The target is a peptidase S9 prolyl oligopeptidase catalytic domain-containing protein from Bacillota.

Target sequence: MITIEKEYWNGVPLLHIAEDDKRQEPMPTLVYMHGFTSAKEHNLPLAYLLSERGYRVILPDSLLHGEREKDISDDERQLQFFDIVKQNLDDIEMIYQELVAHQLLDHDRLGLAGTSMGGITTASALTQFSWVKVAAVMMGSPKIHAYAKQLIDHIQNQSTGIELPEAQINALLEDLKEIDLSLQMEKLFDRPLFFWHGQNDRVVPFDHSYRFYEEAIEYYKNPENIRFLKEMDAGHKVSRFAIIELVNWLELQL

Starting nanobody, numbered sequentially along the chain: QVQLVESGGGLVQAGGSLRLSCAASGSTSDIKAMGWYRQAPGKQRELVAAISRFGTTNYADSVKGRFTISRGNAKNTVYLQMNSLSVEDTAVYYCAATSRYGPLYDPSPEDFDYWGQGTQVTVSS

Predicted complex (target, then binder):
């Protein structure tokens, strides 16, 4: 029987999904990061499918989302997008440390994946965390610095009247270079990496992940360890097909 | 064990600028966040700004847009650039650091394990 437990790990709200009789045992584990304006519950269908195959799944709420929401406008939350991504990195490291401390990981088999903002988080985490053994980027960008330029330009062109201080913008962009996977290809370490992206995505550019994939192949000794799945005629929404293909990939690689 | 050393305090005219520095030494590899608190005479110690290991920032409302926290290249140093200073900014400024996980969104002084001795900032009219 698969159970869903709402838990709080050092104040971070999360869903812990696993087969009930194995919940306290070492298991292969996936941490899945939700997208901007979403919450941990939106990824329960994926978590169920993986848990049926013997995986533990951890679904945390990102800063300012789900149970961590604050009474702020959508524009104010959008201005914090990259701070939320950076906080996700701290949260993921804490979750990993808790999994290790409580002996919940089977042979260090930890995967990290995410949708949109969660996919951007996943790619950035690969630059920082060698203990992420398998990763999946679902309509995210491995080019967080380039994506930040795009998003900041979009915010500054909005009719909201919000202006960002130039010094804060420059500091942000410099920080983001350090967690930009496309600037640190040597950090791939031949680790299994899966991409899914809708070709017509107008929120996170398809070319961010596809052009990265084309370059990244040259850094892989085993070409079976990196895969790109393009979905024709799809926009910024993870399809059921994408979920099923991700689950099949994780069964092969995690 | 972490030691924090502040520098850059002093006397400045209202409307002026000042830059504080804090250098951490000792067992610094596990520092998760650093920041600045201040305490004016007769008041409680209050957050000024904090920054996480990956650069997530939090600012008190009273300093937003005027103050900027940043990290040095070695990540063991934090800076506080203070612009448009007013007499209300007069306080002892304390550097703080923690090796514990904690969401930086609303940090309290109890979340920080290590404190500097403080540096005086005085803003004259």
């Amino acid at each position: 029987m698969i159970t869903i437990e709402k838990e709080y790990w050092n104040g971070v709200p999360l869903l812990h999904i696993a087969e009930d009789d194995k919940r306290q045992e070492p298991m292969p584990t996936l941490v899945y990061m939700h997208g901007f304006t979403s919450a941990k519950e939106h990824n329960l269908p994926l978590a169920y499918l993986l848990s049926e195959r013997g995986y533990r799944v951890i679904l945390p709420d990102s800063l300012l989302h789900g149970e961590r929401e604050k009474d702020i406008s959508d524009d104010e939350r959008q201005l914090q997008f990259f701070d939320i991504v950076k906080q996700n990195l701290d949260d993921i490291e804490m979750i990993y440390q808790e999994l290790v401390a409580h002996q919940l990981l089977d042979h260090d088999r930890l995967g990290l994946a995410g949708t949109s903002m969660g996919g951007i988080t996943t790619a950035s985490a690969l630059t920082q965390f060698s203990w992420v053994k398998v990763a999946a980027v679902m309509m995210g960008s491995p080019k967080i610095h380039a994506y930040a330029k795009q998003l900041i330009d979009h915010i500054q062109n909005q009719s909201t009247g919000i202006e960002l201080p130039e010094a804060q913008i420059n500091a942000l962009l410099e920080d983001l270079k350090e967690i930009d996977l496309s600037l640190q290809m040597e950090k791939l370490f031949d680790r299994p990496l899966f991409f899914w992206h809708g070709q017509n995505d107008r929120v996170v550019p398809f070319d961010h992940s596809y052009r990265f994939y084309e370059e990244a192949i040259e850094y892989y000794k085993n070409p079976e360890n990196i895969r790109f799945l393009k979905e024709m005629d799809a926009g910024h929404k993870v399809s059921r097909f994408a979920i099923i293909e991700l689950v099949n990939w994780l069964e092969l690689q995690l | 064990q972490v030691q924090l050393v502040e520098s850059g305090g002093g006397l400045v005219q209202a409307g002026g600028s000042l830059r504080l520095s804090c250098a951490a030494s000792g067992s610094t590899s596990d520092i998760k966040a650093m920041g600045w608190y201040r305490q004016a005479p007769g008041k409680q110690r209050e957050l000024v700004a904090a920054i996480s290991r990956f650069g997530t920032t939090n600012y008190a409302d009273s300093v937003k847009g005027r103050f900027t926290i940043s990290r040095g290249n070695a990540k063991n140093t934090v800076y506080l650039q203070m612009n448009s200073l007013s007499v209300e900014d007069t306080a002892v400024y304390y550097c703080a650091a923690t090796s514990r996980y904690g969401p930086l969104y609303d940090p309290s002084p109890e979340d920080f394990d290590y404190w500097g001795q403080g540096t005086q900032v005085t803003v004259s009219s």

All structures and outcomes here are computed predictions, untested by experiment.

Should we expect T56→D, in the nanobody's CDR2, to leave binding intact, or change it? Change it, much for the worse, by prediction. T56 rests against target D83 and hydrogen-bonds to its backbone, whereas the variant cannot be placed reliably. Aspartate probably suffers from bringing a negative charge beside another acid.

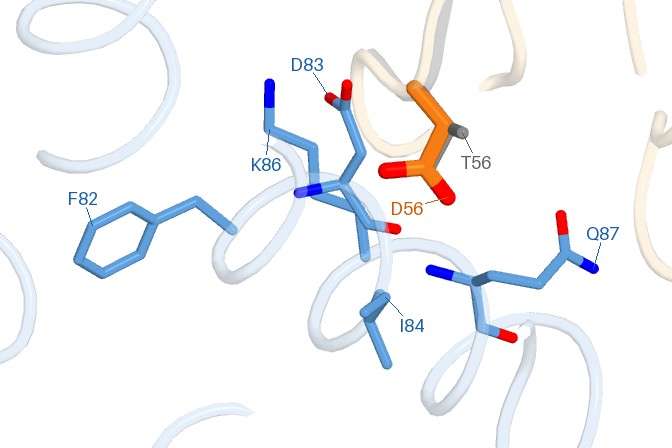
T56→D near target D83, K86 and Q87, laid onto the earlier pose, with the old side chain gray, the new one orange and target residues blue. Only one of the repeated predictions is pictured each time, with dashes for its possible hydrogen bonds; the discussion ignores those that don't recur across predictions.

Does F54→Y, also in CDR2, leave binding unchanged? No, predicted binding goes down. F54 nestles among target K86, L89, D90, Q128 and F129, and with tyrosine the pose becomes uncertain. The only addition is a hydroxyl, which may be hard to accommodate in this partly hydrophobic patch.

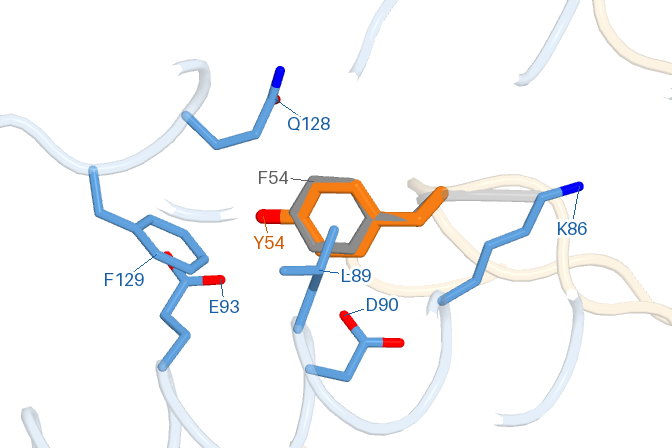
F54→Y among target K86, L89, D90, Q128 and F129.

Does G55→Y make this nanobody a better binder? No, it is predicted to be a worse one. This CDR2 glycine only grazes target D83, K86 and D175, and the variant finds no dependable fit. A ring may lack room here, or the loop may need glycine's backbone freedom.

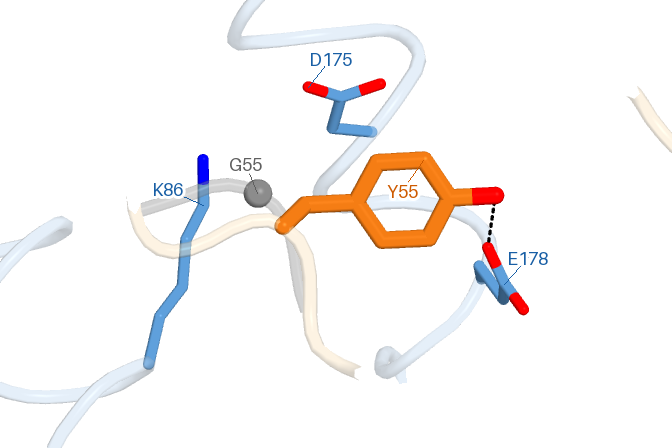
G55→Y near target K86, D175 and E178.

What should we expect from K32→T in CDR1 together with R53→I in CDR2? Binding is likely much impaired relative to the start, which remains the current lead. Both original residues form salt bridges with target E93, and neither replacement is charged. That could explain why no clear complex emerges, though the two substitutions cannot be judged separately.

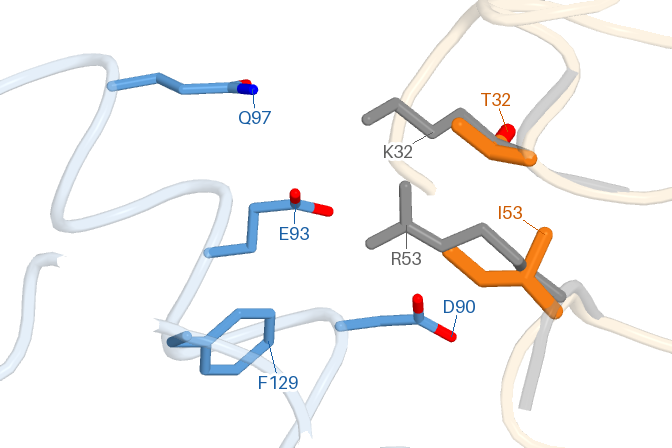
K32→T and R53→I on the earlier pose, near target D90, E93 and Q97.

Should we expect P103→G, in CDR3, to preserve binding or alter it? Alter it, for the better, in the prediction, and this variant becomes the current lead. Proline only brushes target R68 and Q87, and glycine makes no lasting contact, but the pose shifts. Binder T56 trades its packing on target D83 for K86 and Q87, and gains a hydrogen bond to target D90. Meanwhile binder F54 leaves target K86, and binder Y101 leaves target N10. Removing proline's rigid ring may let the loops settle more favorably.

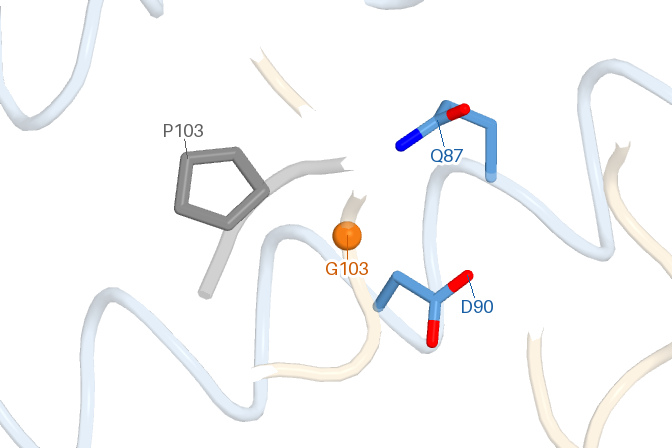
P103→G near target Q87 and D90, with the old binder laid onto the new pose.

With G103 in place, does K32→D plus R53→F leave binding unchanged? No, modelled binding falls steeply, and the placement becomes doubtful. Both positive partners of target E93 disappear, and one is replaced by an acid that may repel it. Again, the blame cannot be divided.

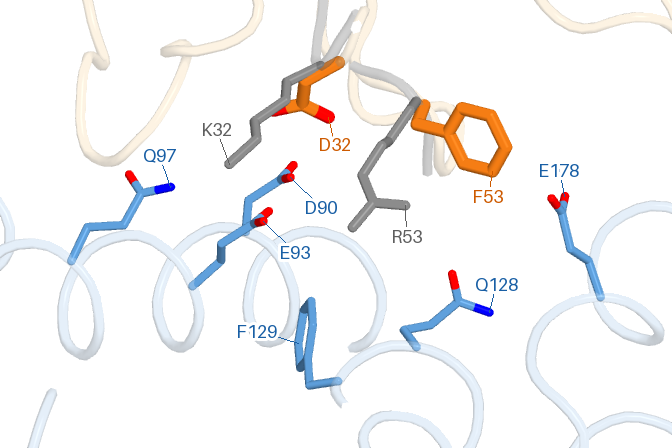
K32→D and R53→F on the earlier pose, near target E93, Q97 and F129.

Does L104→N, in CDR3, make a better binder? No, a far worse one is predicted, with no settled position on the target. L104 has no persistent target contact in the current lead, so the contacts do not explain this. Perhaps its hydrophobic side chain supports the loop's shape in a way that polar asparagine cannot.

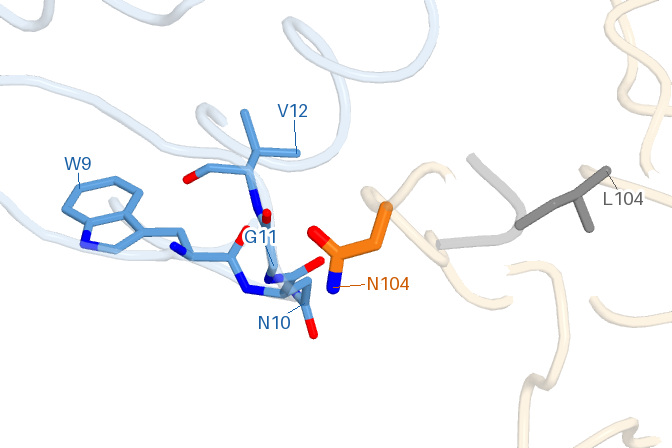
L104→N on the earlier pose, near target W9, N10 and V12.

How should F54→L with T56→D compare with the current lead? Binding is likely greatly impaired, and no trustworthy pose appears. Leucine removes the ring that lies against target L89, D90, Q128 and F129. Aspartate replaces a threonine that touches target K86 and Q87 and hydrogen-bonds to D90, probably setting acid against acid. Since T56→D alone already harms the starting design, we learn little about leucine itself.

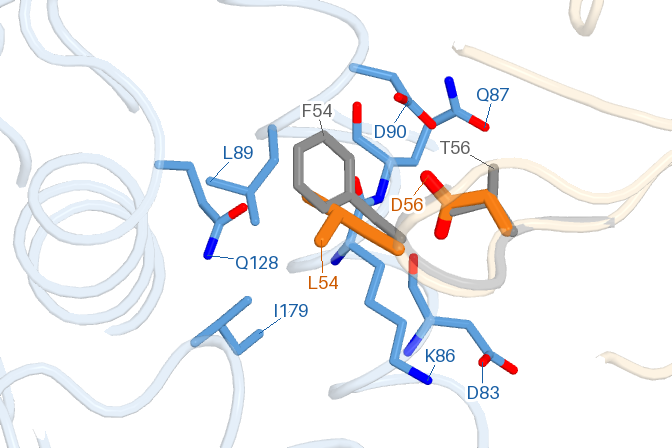
F54→L and T56→D on the earlier pose, near target K86, Q87, L89 and D90.

Would G102→I, in CDR3, leave binding intact or change it? The predicted change is for the worse. Neither residue holds a contact with the target, yet the pose moves. Binder T56 loses its packing on target K86 and its hydrogen bond to D90, instead touching target D83 and bonding to the backbones of D83 and Q87. Binder Y105 also loses target V12. A branched residue may restrict CDR3 and so disturb contacts elsewhere.

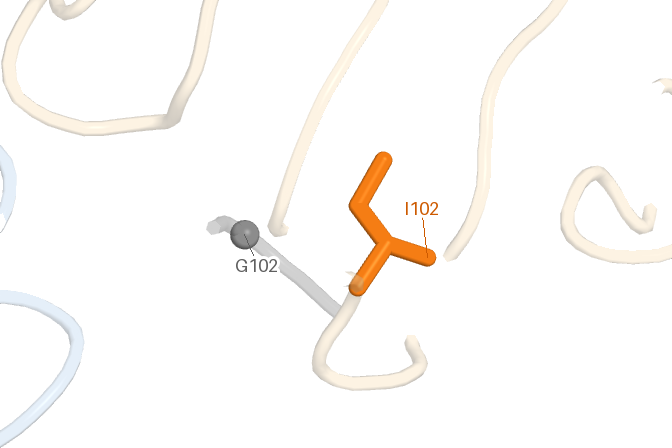
G102→I, with the old binder laid onto the new pose and no target residue close enough to draw.

Is binding unchanged by S52→R in CDR2? No, computed binding drops sharply. Serine hydrogen-bonds to target D90, while arginine merely leans against it. Binder T56 gains a hydrogen bond to target Q87 but loses target K86, and binder Y105 stops packing against target D91. An opposite charge is apparently no substitute for a small, well-placed hydroxyl.

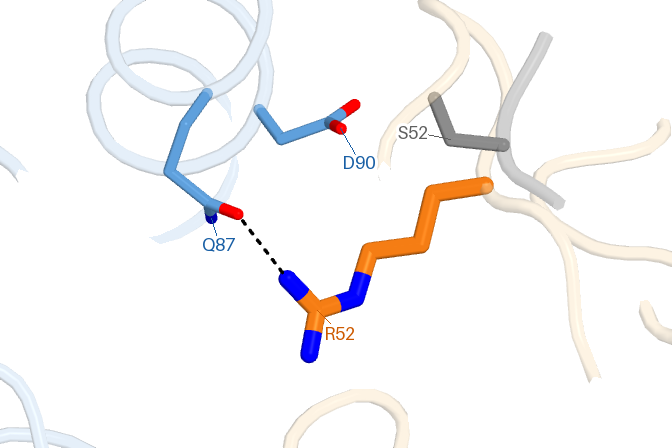
S52→R beside target Q87 and D90.

Does T56→Y improve the binder? No, it is predicted to make it far worse. Threonine fits against target K86 and Q87 while bonding to D90, but the tyrosine variant has no convincing docked arrangement. Tyrosine keeps a hydroxyl, yet carries it on a broad, rigid ring that may fit poorly against this helix.

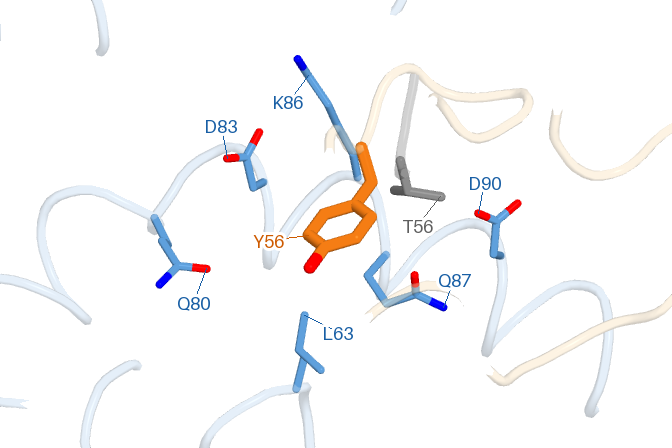
T56→Y near target D83, K86, Q87 and D90.

What is the expected outcome of G103→R in CDR3? Binding is likely far weaker than in the current lead, and the pose is unresolved. Glycine has no steady contact to lose, so the cause is unclear. Arginine may crowd the interface or disfavor a bend that glycine permits.

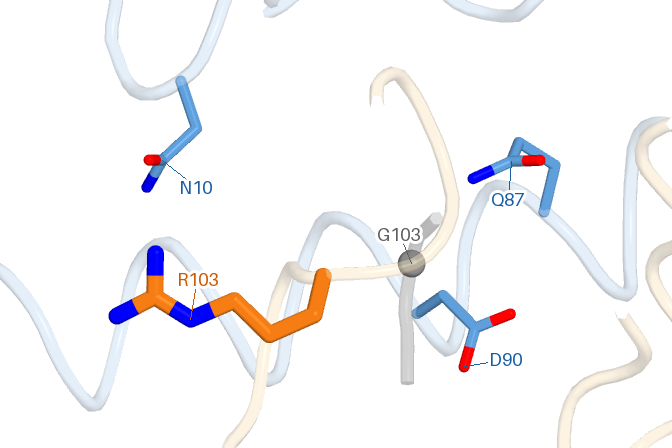
G103→R on the earlier pose, near target N10, Q87 and D90.

Should we expect F54→N to maintain binding, or change it? Change it, greatly for the worse, according to the prediction, which leaves the nanobody's position in doubt. A small polar amide probably cannot replace the ring's broad contact with target L89, D90, Q128 and F129.

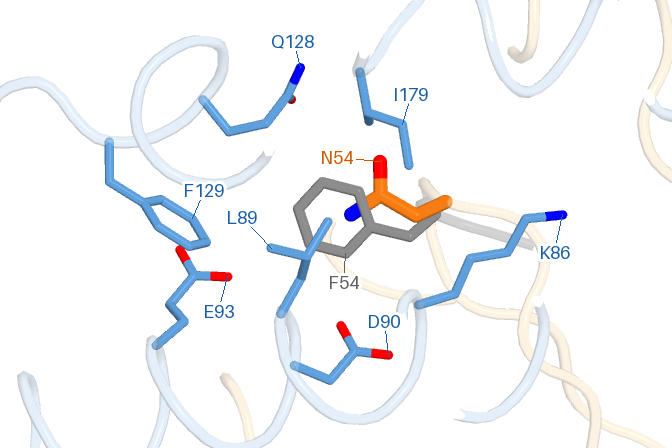
F54→N on the earlier pose, near target L89, Q128 and F129.

Does F54→Q leave binding as it is? No, predicted binding goes far down, again without a reliable pose. Glutamine reaches one carbon farther than asparagine, yet also does badly. This suggests that target L89 and F129 need a nonpolar surface, which extra reach alone does not supply.

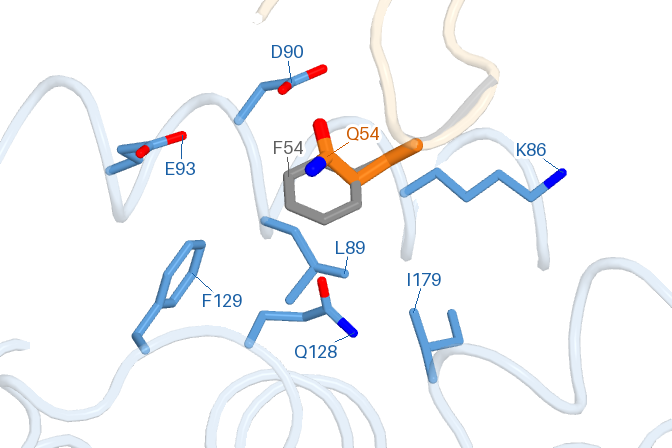
F54→Q on the earlier pose, near target L89, Q128 and F129.

Do F54→D and G103→H together make a better binder? No, the modelled binder is far worse, with no well-defined complex. Aspartate puts a charge where the ring meets target L89 and F129, close to acidic D90, while histidine adds bulk at a glycine without stable contacts. Either could hurt, judging from other substitutions at these positions, but neither is tried alone.

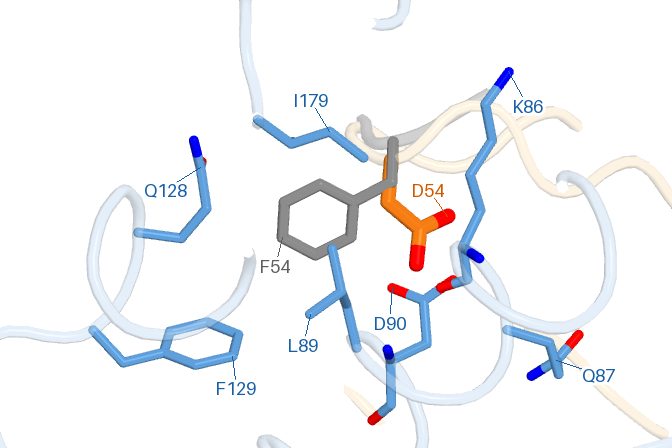
F54→D on the earlier pose, near target L89, D90 and F129.

How should K32→L with T56→K compare with the current lead? Binding is likely much improved, and both substitutions are kept. Leucine gives up the salt bridge to target E93 and only skims that residue. K56 loses threonine's hydrogen bond to target D90 but lies along target D83, K86 and Q87. Its flexible, positive side chain may suit these largely acidic surroundings, although no salt bridge appears.

Elsewhere, binder F54, Y101 and L104 gain packing against target E93, N10 and D90, respectively, while binder Y105 loses hydrogen bonds to the backbones of target D90 and D91. Neither substitution can take sole credit, but the K32 salt bridge appears dispensable in this combination.

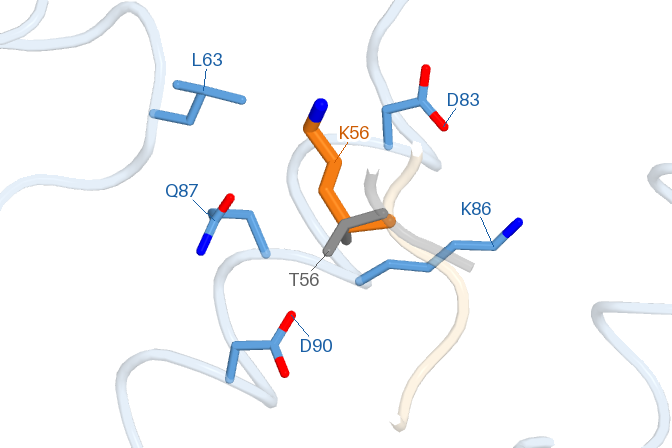
T56→K near target D83, K86, Q87 and D90.

The best design overall carries K32→L, T56→K and P103→G. It is predicted to bind far better than the start, with moderate confidence in its interface.

Final sequence: QVQLVESGGGLVQAGGSLRLSCAASGSTSDILAMGWYRQAPGKQRELVAAISRFGKTNYADSVKGRFTISRGNAKNTVYLQMNSLSVEDTAVYYCAATSRYGGLYDPSPEDFDYWGQGTQVTVSS

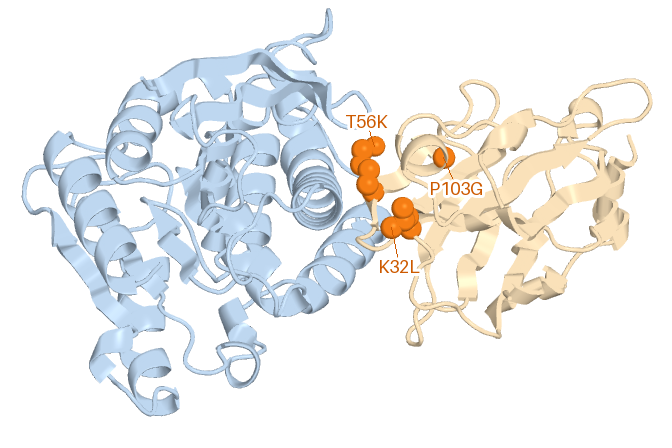
The final complex, with the target pale blue, the binder pale orange and the side chains that differ from the start as orange spheres.

So what does this target want from a binder? The predictions favor a CDR2 with a small hydrogen-bonding serine at 52 for target D90, a positive arginine at 53 for target E93, and a nonpolar phenylalanine ring at 54 for target L89 and F129. At 56 they favor lysine along target D83, K86 and Q87, at least when paired with leucine at 32.

In CDR3 they favor glycines at 102 and 103 and leucine at 104. The binder's Y101 covers target N10, M94 and Q97, and its Y105 covers target N10, V12 and M94 while hydrogen-bonding to D91. Framework K75 adds a salt bridge to target E178, though none of these last three binder positions is varied.

The predictions argue against polar replacements at 54, aspartate or tyrosine at 56, asparagine at 104, bulky residues at 52, 55, 102 or 103, and removing both positive charges that face target E93.